Side-chain swaps in a minibinder against a DUF6985 domain-containing protein

The target was a DUF6985 domain-containing protein from Paenibacillus.

Target sequence: MSEHLTHIQRHEQDWEAQFHSSLFQSEVSVIAYDLDISTEQAEVAVLAFNHLDEHVIASLCQFSWDYCISFCEYVGDVEAPSIQEPLEILKYIKPTALIVENLPEQTEPIVHVELECDWEVEHGLEWLVRGQQILYVGSFDGVNSLENESYYQNYSLNFAYGNTYDNL

Starting binder sequence: PRIEVEDLGRRARITFTYKTGSVLTFEVDEDGNVELLYARYNIPESRHKVHEHASRGNALRAYERLRRRKARR

Predicted starting complex, target first:
Amino acid sequence: MSEHLTHIQRHEQDWEAQFHSSLFQSEVSVIAYDLDISTEQAEVAVLAFNHLDEHVIASLCQFSWDYCISFCEYVGDVEAPSIQEPLEILKYIKPTALIVENLPEQTEPIVHVELECDWEVEHGLEWLVRGQQILYVGSFDGVNSLENESYYQNYSLNFAYGNTYDNL
Amino acid sequence: PRIEVEDLGRRARITFTYKTGSVLTFEVDEDGNVELLYARYNIPESRHKVHEHASRGNALRAYERLRRRKARR
């Protein structure tokens, strides 16, 4: 029995559950990409998400805001929301899934989130944090969570490393 | 988006149907080459380039997941 997961449902190749997000004050899905992922592994990710340092959260919000501005400027047909401080971006995004993958036992906790965002409704937003290091913020791509930092530094449209639509 | 995967062995065809009504189909091979086979956009033209770029990445990631599941033995 899990202390942090509810509504556990197993499917043919994966399983899902729900958890409470303190940041978003809402229930959010956990999606485990493999049936072999244990509830204990998923709870590690849930706890990591709910215990992200305030400065990491602020940076995630800043990079999400950078994404929003860059996207809206590039496409030209949508107005960015009027925001004064980075944390305000939270009003315009909604988490849809905490993604859990099979990890070697001694891997740092991974927070991998798929989100909806108001400015890019087709591909949304993705957060990837390993330990307390932000590796990816940008449109949802399903980035692999176990790569070298150089992989993320060079990843297209990764706002965590300043790769914007100007570079597209 | 709704994702349909056609496993063709050493490659796959992956179709995305987005809530906007846009439909894109890619073919991804084992070397990571991604080819756009079909696109019907239901979004403004100003967004087509970014939409294709993001969808191409999604196709590659979806193919990588298919490959991992097949290689689990």
């Amino acid at each position: 029995m899990s202390e942090h997961l509810t509504h556990i449902q197993r499917h043919e190749q994966d399983w899902e559950a729900q958890f409470h997000s303190s940041l978003f004050q809402s229930e959010v899905s956990v999606i485990a990409y493999d049936l072999d992922i244990s509830t204990e592994q998923a709870e590690v990710a849930v706890l990591a998400f709910n215990h992200l340092d305030e400065h990491v959260i602020a940076s995630l919000c800043q990079f999400s805001w950078d994404y929003c501005i860059s996207f809206c400027e590039y496409v030209g047909d949508v107005e960015a929301p009027s925001i004064q401080e980075p944390l305000e971006i939270l009003k315009y995004i909604k988490p849809t899934a905490l993604i859990v993958e099979n990890l070697p036992e001694q891997t740092e906790p991974i927070v991998h989130v798929e989100l909806e965002c108001d400015w890019e409704v087709e591909h949304g937003l993705e957060w990837l944090v390993r330990g307390q290091q932000i590796l990816y913020v940008g449109s949802f791509d399903g980035v692999n969570s176990l790569e070298n930092e150089s992989y993320y530094q060079n990843y297209s449209l990764n706002f965590a490393y300043g790769n914007t639509y100007d570079n597209l | 988006p709704r994702i349909e995967v056609e496993d063709l062995g050493r490659r796959a065809r992956i179709t995305f149907t987005y809530k906007t009504g846009s439909v894109l189909t890619f073919e991804v091979d084992e070397d990571g080459n991604v080819e756009l086979l079909y696109a019907r956009y239901n979004i403004p033209e100003s967004r087509h380039k970014v939409h294709e770029h993001a969808s191409r990445g999604n196709a590659l990631r979806a193919y990588e997941r298919l490959r991992r599941r097949k290689a689990r033995r």

Every structure and outcome described here was computed, and none was measured.

The first design changed R to N at position 47 and R to S at position 69, both in the binder's helix. R47 had rested against target V75 and formed a salt bridge with D77, while R69 had engaged target Q13, D14 and the backbone of Y33. Predicted binding was greatly reduced, and the starting binder remained the parent, the design on which swaps were made. N47 kept only V75, and S69 scarcely reached Q13. Losing salt bridges to an acidic target was the likely cost, although this design could not divide it between the swaps.

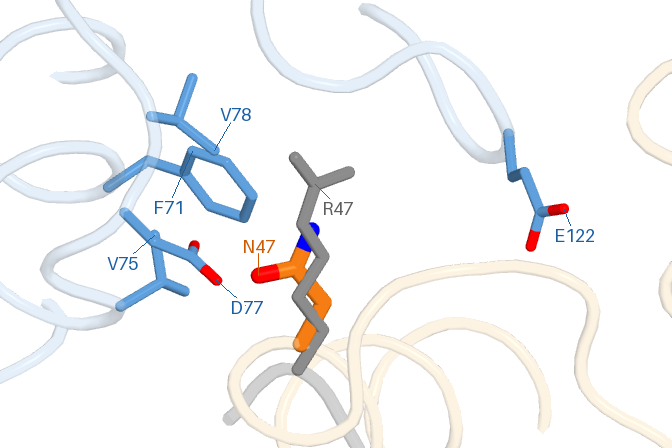
R to N at binder position 47 near target V75 and D77, with the old side chain gray, the new one orange and target residues blue. In every panel, a dashed line is a polar contact in that particular model; only those that persist from model to model count as bonds in the text.

Next, V to P at position 50 was combined with A to L at position 54. In the parent's helix, V50 had sat against target F71, Y74 and Y165, and A54 against target H123. The result was a large predicted loss. P50 retained only Y74, while L54 added contacts with target S139 and L157. Proline lacks the backbone NH that a helix uses for hydrogen bonding, so it may have disturbed the helix as well as giving up aromatic contacts.

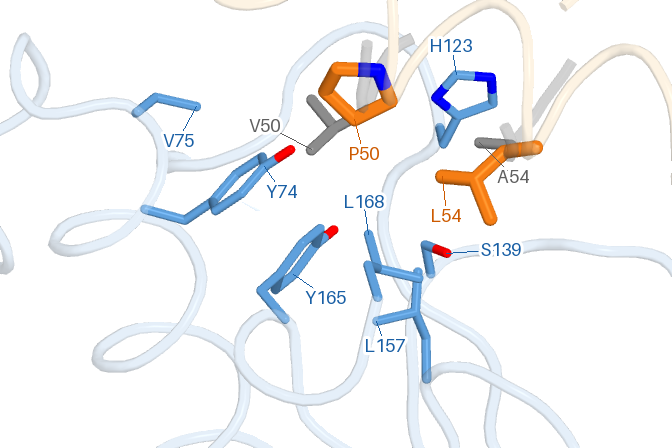
V to P at position 50 and A to L at position 54, with target Y74, H123, S139, L157 and Y165.

A to L at position 54 was then made alone, replacing the small side chain beside target H123. Predicted binding was reduced, though less than with both swaps, suggesting that the proline had carried a cost of its own. Leucine again touched target H123, S139 and L157, and binder R47 lost its packing against target D77. A branched, nonpolar side chain may have fitted this partly polar spot poorly despite the added contacts.

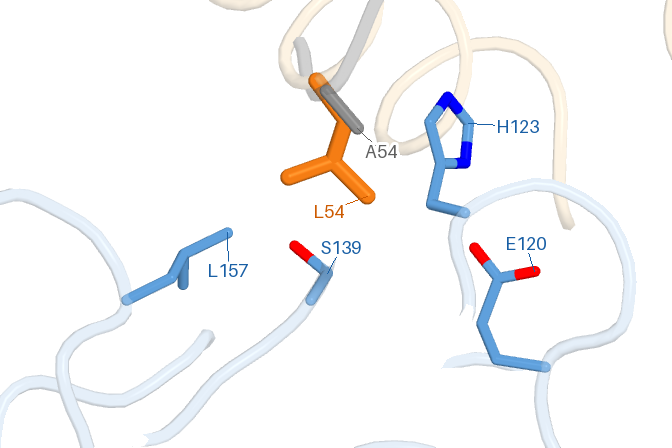
A to L at position 54, among target E120, H123, S139 and L157.

Another design isolated R to N at position 47, removing the arginine that had met target V75 and D77. This was computed to be unfavorable. The short, neutral asparagine stayed against V75 but lost D77, which pointed to the salt bridge as the useful feature. The larger loss in the first design implied that binder R69 also contributed.

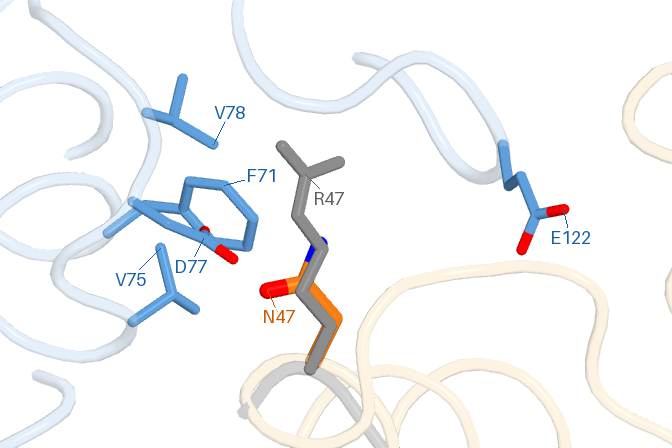
R to N at position 47, shown with target F71, V75, D77 and V78.

Farther along the helix, R was changed to E at position 61, where the arginine had lain against target D141 and G142. The swap was predicted to be strongly deleterious. Glutamate kept those neighbors, touched target V143, and made hydrogen bonds to Y151 and the backbone of N144. However, the backbone hydrogen bond from binder N58 to target D141 disappeared. Placing a negative charge beside D141 probably outweighed the new interactions.

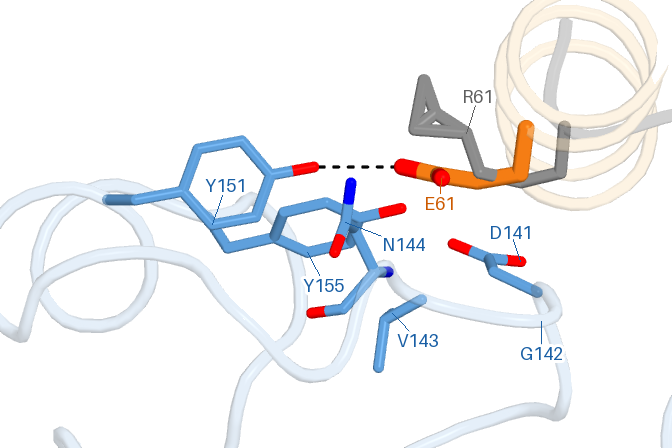
R to E at position 61, beside target D141, G142, V143, N144 and Y151.

The following design changed N to D at position 58, a helix residue whose backbone had hydrogen-bonded to target D141. A large predicted loss followed. D58 bonded to target H123 instead, and binder Y18 lost its own hydrogen bond to that histidine. Because asparagine and aspartate are almost the same shape, charge was the likely cause, again through repulsion near D141.

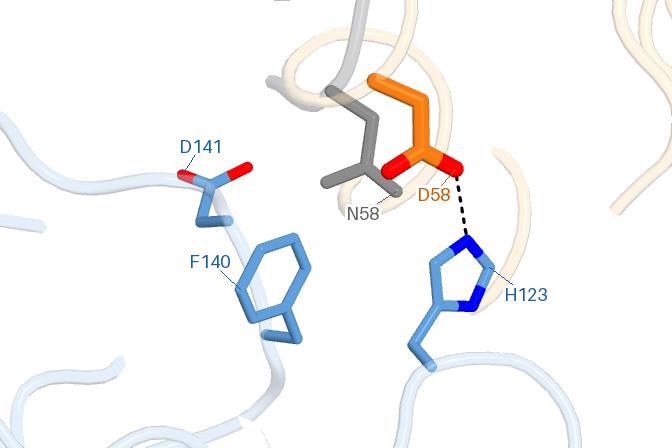
N to D at position 58, with target H123, F140 and D141.

G to S at position 57 put a side chain on a helix residue that had only grazed target D141. Predicted binding was improved, and this design became the parent. The serine formed a hydrogen bond with D141, while binder R65 lost contact with target Y33. A small neutral donor plausibly suited the aspartate, and replacing a flexible glycine may also have steadied the helix.

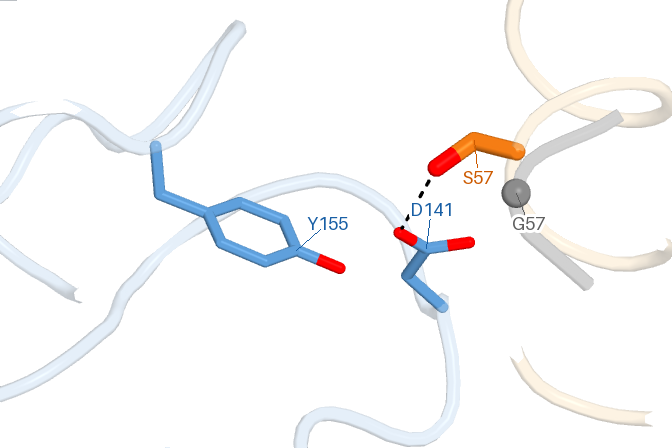
G to S at position 57, near target D141 and Y155.

With S57 in place, H was changed to E at position 53. This helix histidine had made a hydrogen bond to target S156 and leaned on L168. Predicted binding was essentially unchanged, and the parent was retained. Glutamate found no lasting partner, but elsewhere binder R68 gained a salt bridge with target E101. Either the histidine's contacts were worth little or shifts elsewhere made up for them.

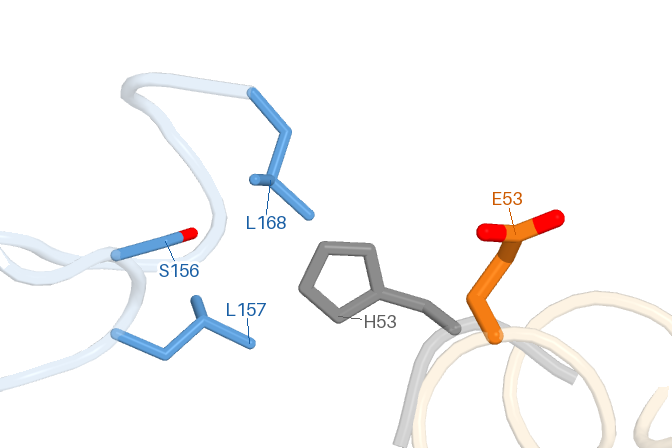
H to E at position 53, alongside target S156, L157 and L168.

A to K at position 54 again replaced the alanine next to target H123. It was predicted to be neutral and was not carried forward. Lysine touched the same residues as leucine had, but also hydrogen-bonded to target Y136 and S139 and formed a salt bridge with D141. Binder R61 lost the salt bridge it made with D141 in this parent, so one pairing may simply have displaced another. Size alone did not seem to explain the leucine result, since this long, flexible side chain with a polar tip was tolerated.

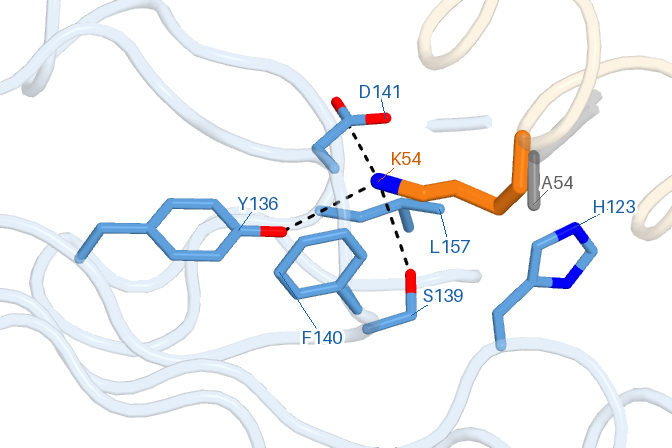
A to K at position 54, with target H123, Y136, S139, D141 and L157.

In the binder loop before the helix, I was changed to K at position 43. The isoleucine had made only marginal contact with target E122. This swap was computed to be highly unfavorable. The variant could not be placed reliably on the target, so no contacts were available to explain the loss.

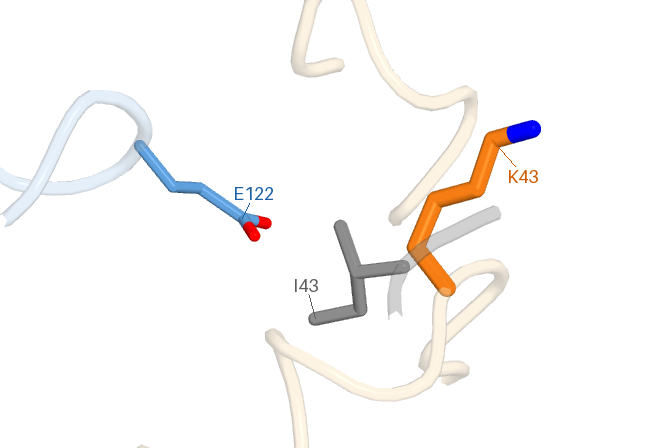
I to K at position 43, near target E122.

The next design changed H to D at position 51, where the helix had pressed against target E122 and H123. It gave a predicted gain and became the parent, carrying both D51 and S57. Aspartate made a hydrogen bond to H123, although it also sat close to the like charges of target E120 and E122. Binder S22 gained a hydrogen bond to E122, while binder N58 traded hydrogen bonds to target F140 and D141 for packing against D141. The bond to H123 may have outweighed the repulsion, but the contacts explained this result only in part.

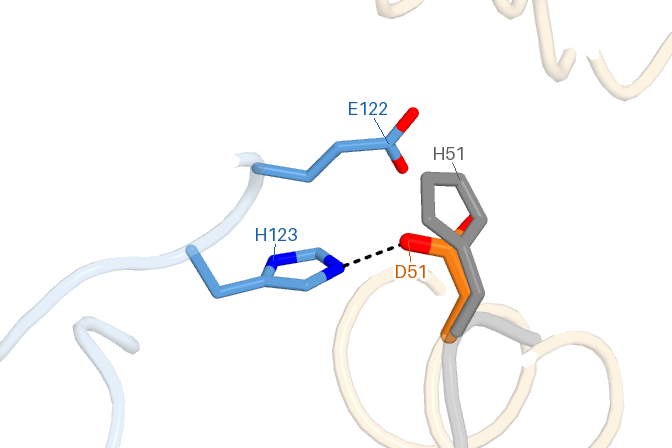
H to D at position 51, beside target E122 and H123.

I to R at position 43 was then paired with R to T at position 68. In this parent, I43 lay against target E122, and R68, late in the helix, just brushed target E101 and N144. Predicted binding was reduced. R43 formed a salt bridge with E122, but binder T20 and S22 lost their hydrogen bonds to it, and T68 had no stable contact. Arginine may have displaced better partners of E122, although neither swap was tested alone.

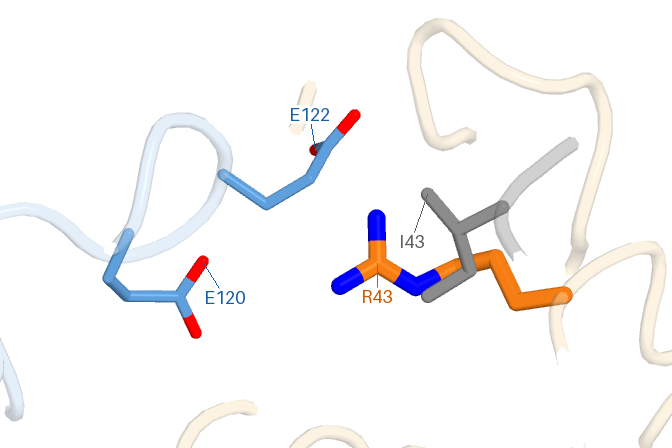
I to R at position 43, with target E120 and E122.

In the same loop, P was changed to R at position 44, which had been in faint contact with target D77. Predicted binding was sharply reduced. Arginine lay against D77 without forming a salt bridge, and hydrogen bonds were lost from binder K49 to target Y74 and from binder D51 to target H123. The rigid proline may have helped to position the start of the helix.

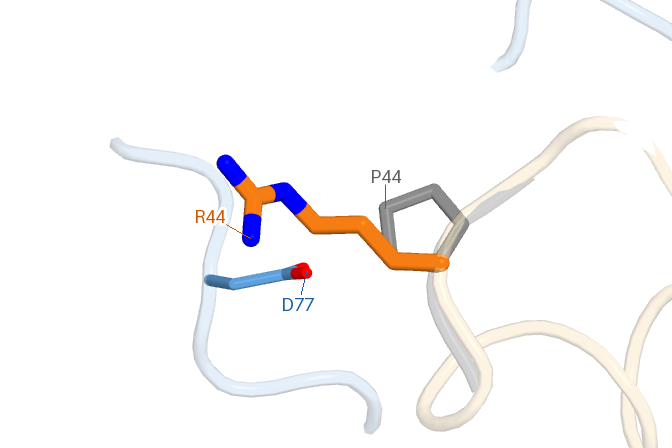
P to R at position 44, near target D77.

Another design combined Y to F at position 18, in the binder's second strand, with H to Y at position 53. Y18 had contacted target E122 and H123, and H53 had engaged target S156 and L168. The pair was predicted to be beneficial, and both swaps passed into the new parent. F18 kept the same neighbors, while Y53 preserved the hydrogen bond to S156 and spread across S156, L157 and L168. Better coverage of these leucines by a larger ring was a plausible reason, but the gain could not be assigned to either swap alone.

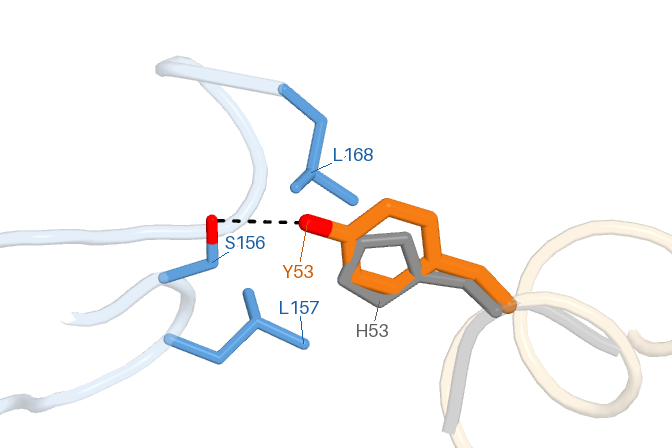
H to Y at position 53, shown with target S156, L157 and L168.

P to R at position 1 came together with S to T at position 55. The terminal proline had hardly reached target E114 and E122, and the helix serine had hydrogen-bonded to target H123. Predicted binding was about unchanged, so neither swap was kept. R1 made a salt bridge with E114 and touched target F140, while T55 preserved the bond to H123. A salt bridge from a chain end, which is often mobile, may have been worth little.

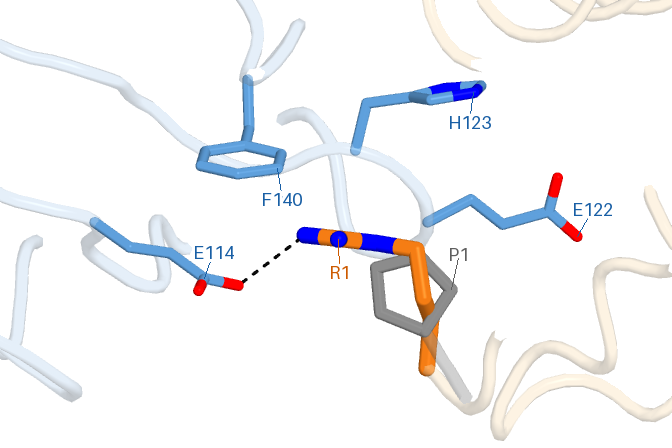
P to R at position 1, with target E114, E122, H123 and F140.

K to D at position 19, in a binder loop, was combined with S to Y at position 46, early in the helix. K19 had formed a salt bridge with target E116 and rested on V121, and S46 had hydrogen-bonded to target D77. The design was computed to be strongly unfavorable, and its bound arrangement was too uncertain to interpret. Charge reversal beside E116, crowding beside D77, or both could have been responsible.

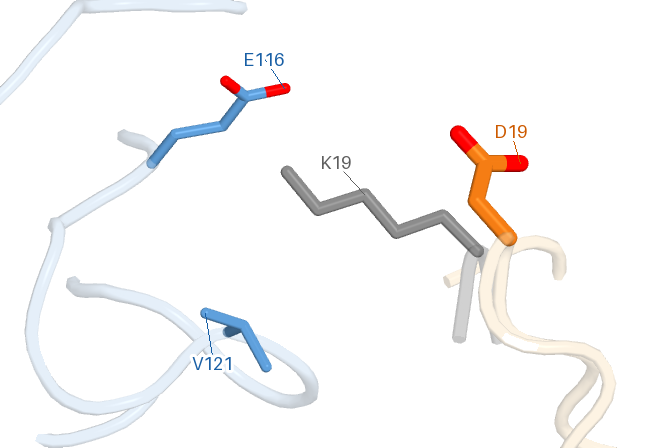
K to D at position 19 near target E116 and V121, with the variant laid onto the parent's pose.

The best design overall carried Y to F at position 18, H to D at position 51, H to Y at position 53 and G to S at position 57. Its predicted binding was greatly improved over the starting binder, and its interface was modelled with confidence.

Final binder sequence: PRIEVEDLGRRARITFTFKTGSVLTFEVDEDGNVELLYARYNIPESRHKVDEYASRSNALRAYERLRRRKARR

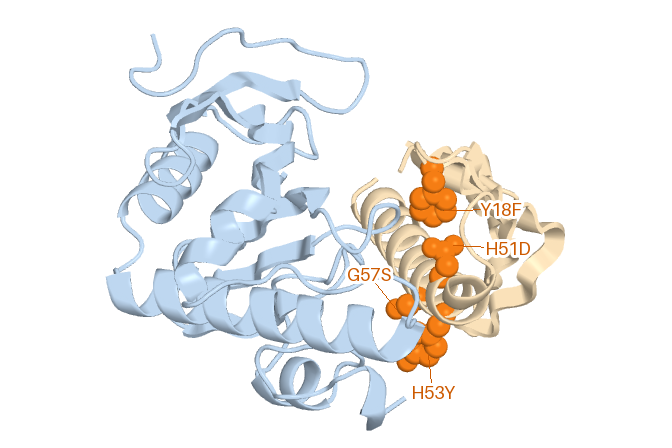
The whole final complex, with the target pale blue, the binder pale orange and the side chains that differ from the start as orange spheres.

Taken together, the predictions favored a helix that met this acidic target with well-placed positive charges and hydrogen bond donors. Binder R47 paired with target D77, and binder S57, N58 and R61 gathered around target D141. With support only from paired swaps, the predictions also favored keeping binder K19 near target E116, S46 near target D77, R69 near target Y33 and D34, and the nonpolar V50 against target Y74 and Y165. Around target E122 and H123, the preferred binder had an aromatic ring at position 18, hydroxyl groups at 20, 22 and 55, aspartate at 51 and alanine at 54, where lysine was also tolerated. Tyrosine at binder position 53 covered target S156, L157 and L168.

The predictions argued against acidic side chains at binder positions 58 and 61, leucine at 54, probably proline at 50, and long basic residues in place of I43 or P44. Added contacts or a complementary charge alone did not ensure a predicted gain, and the favored swaps were modest changes that fitted an existing neighbor on the target.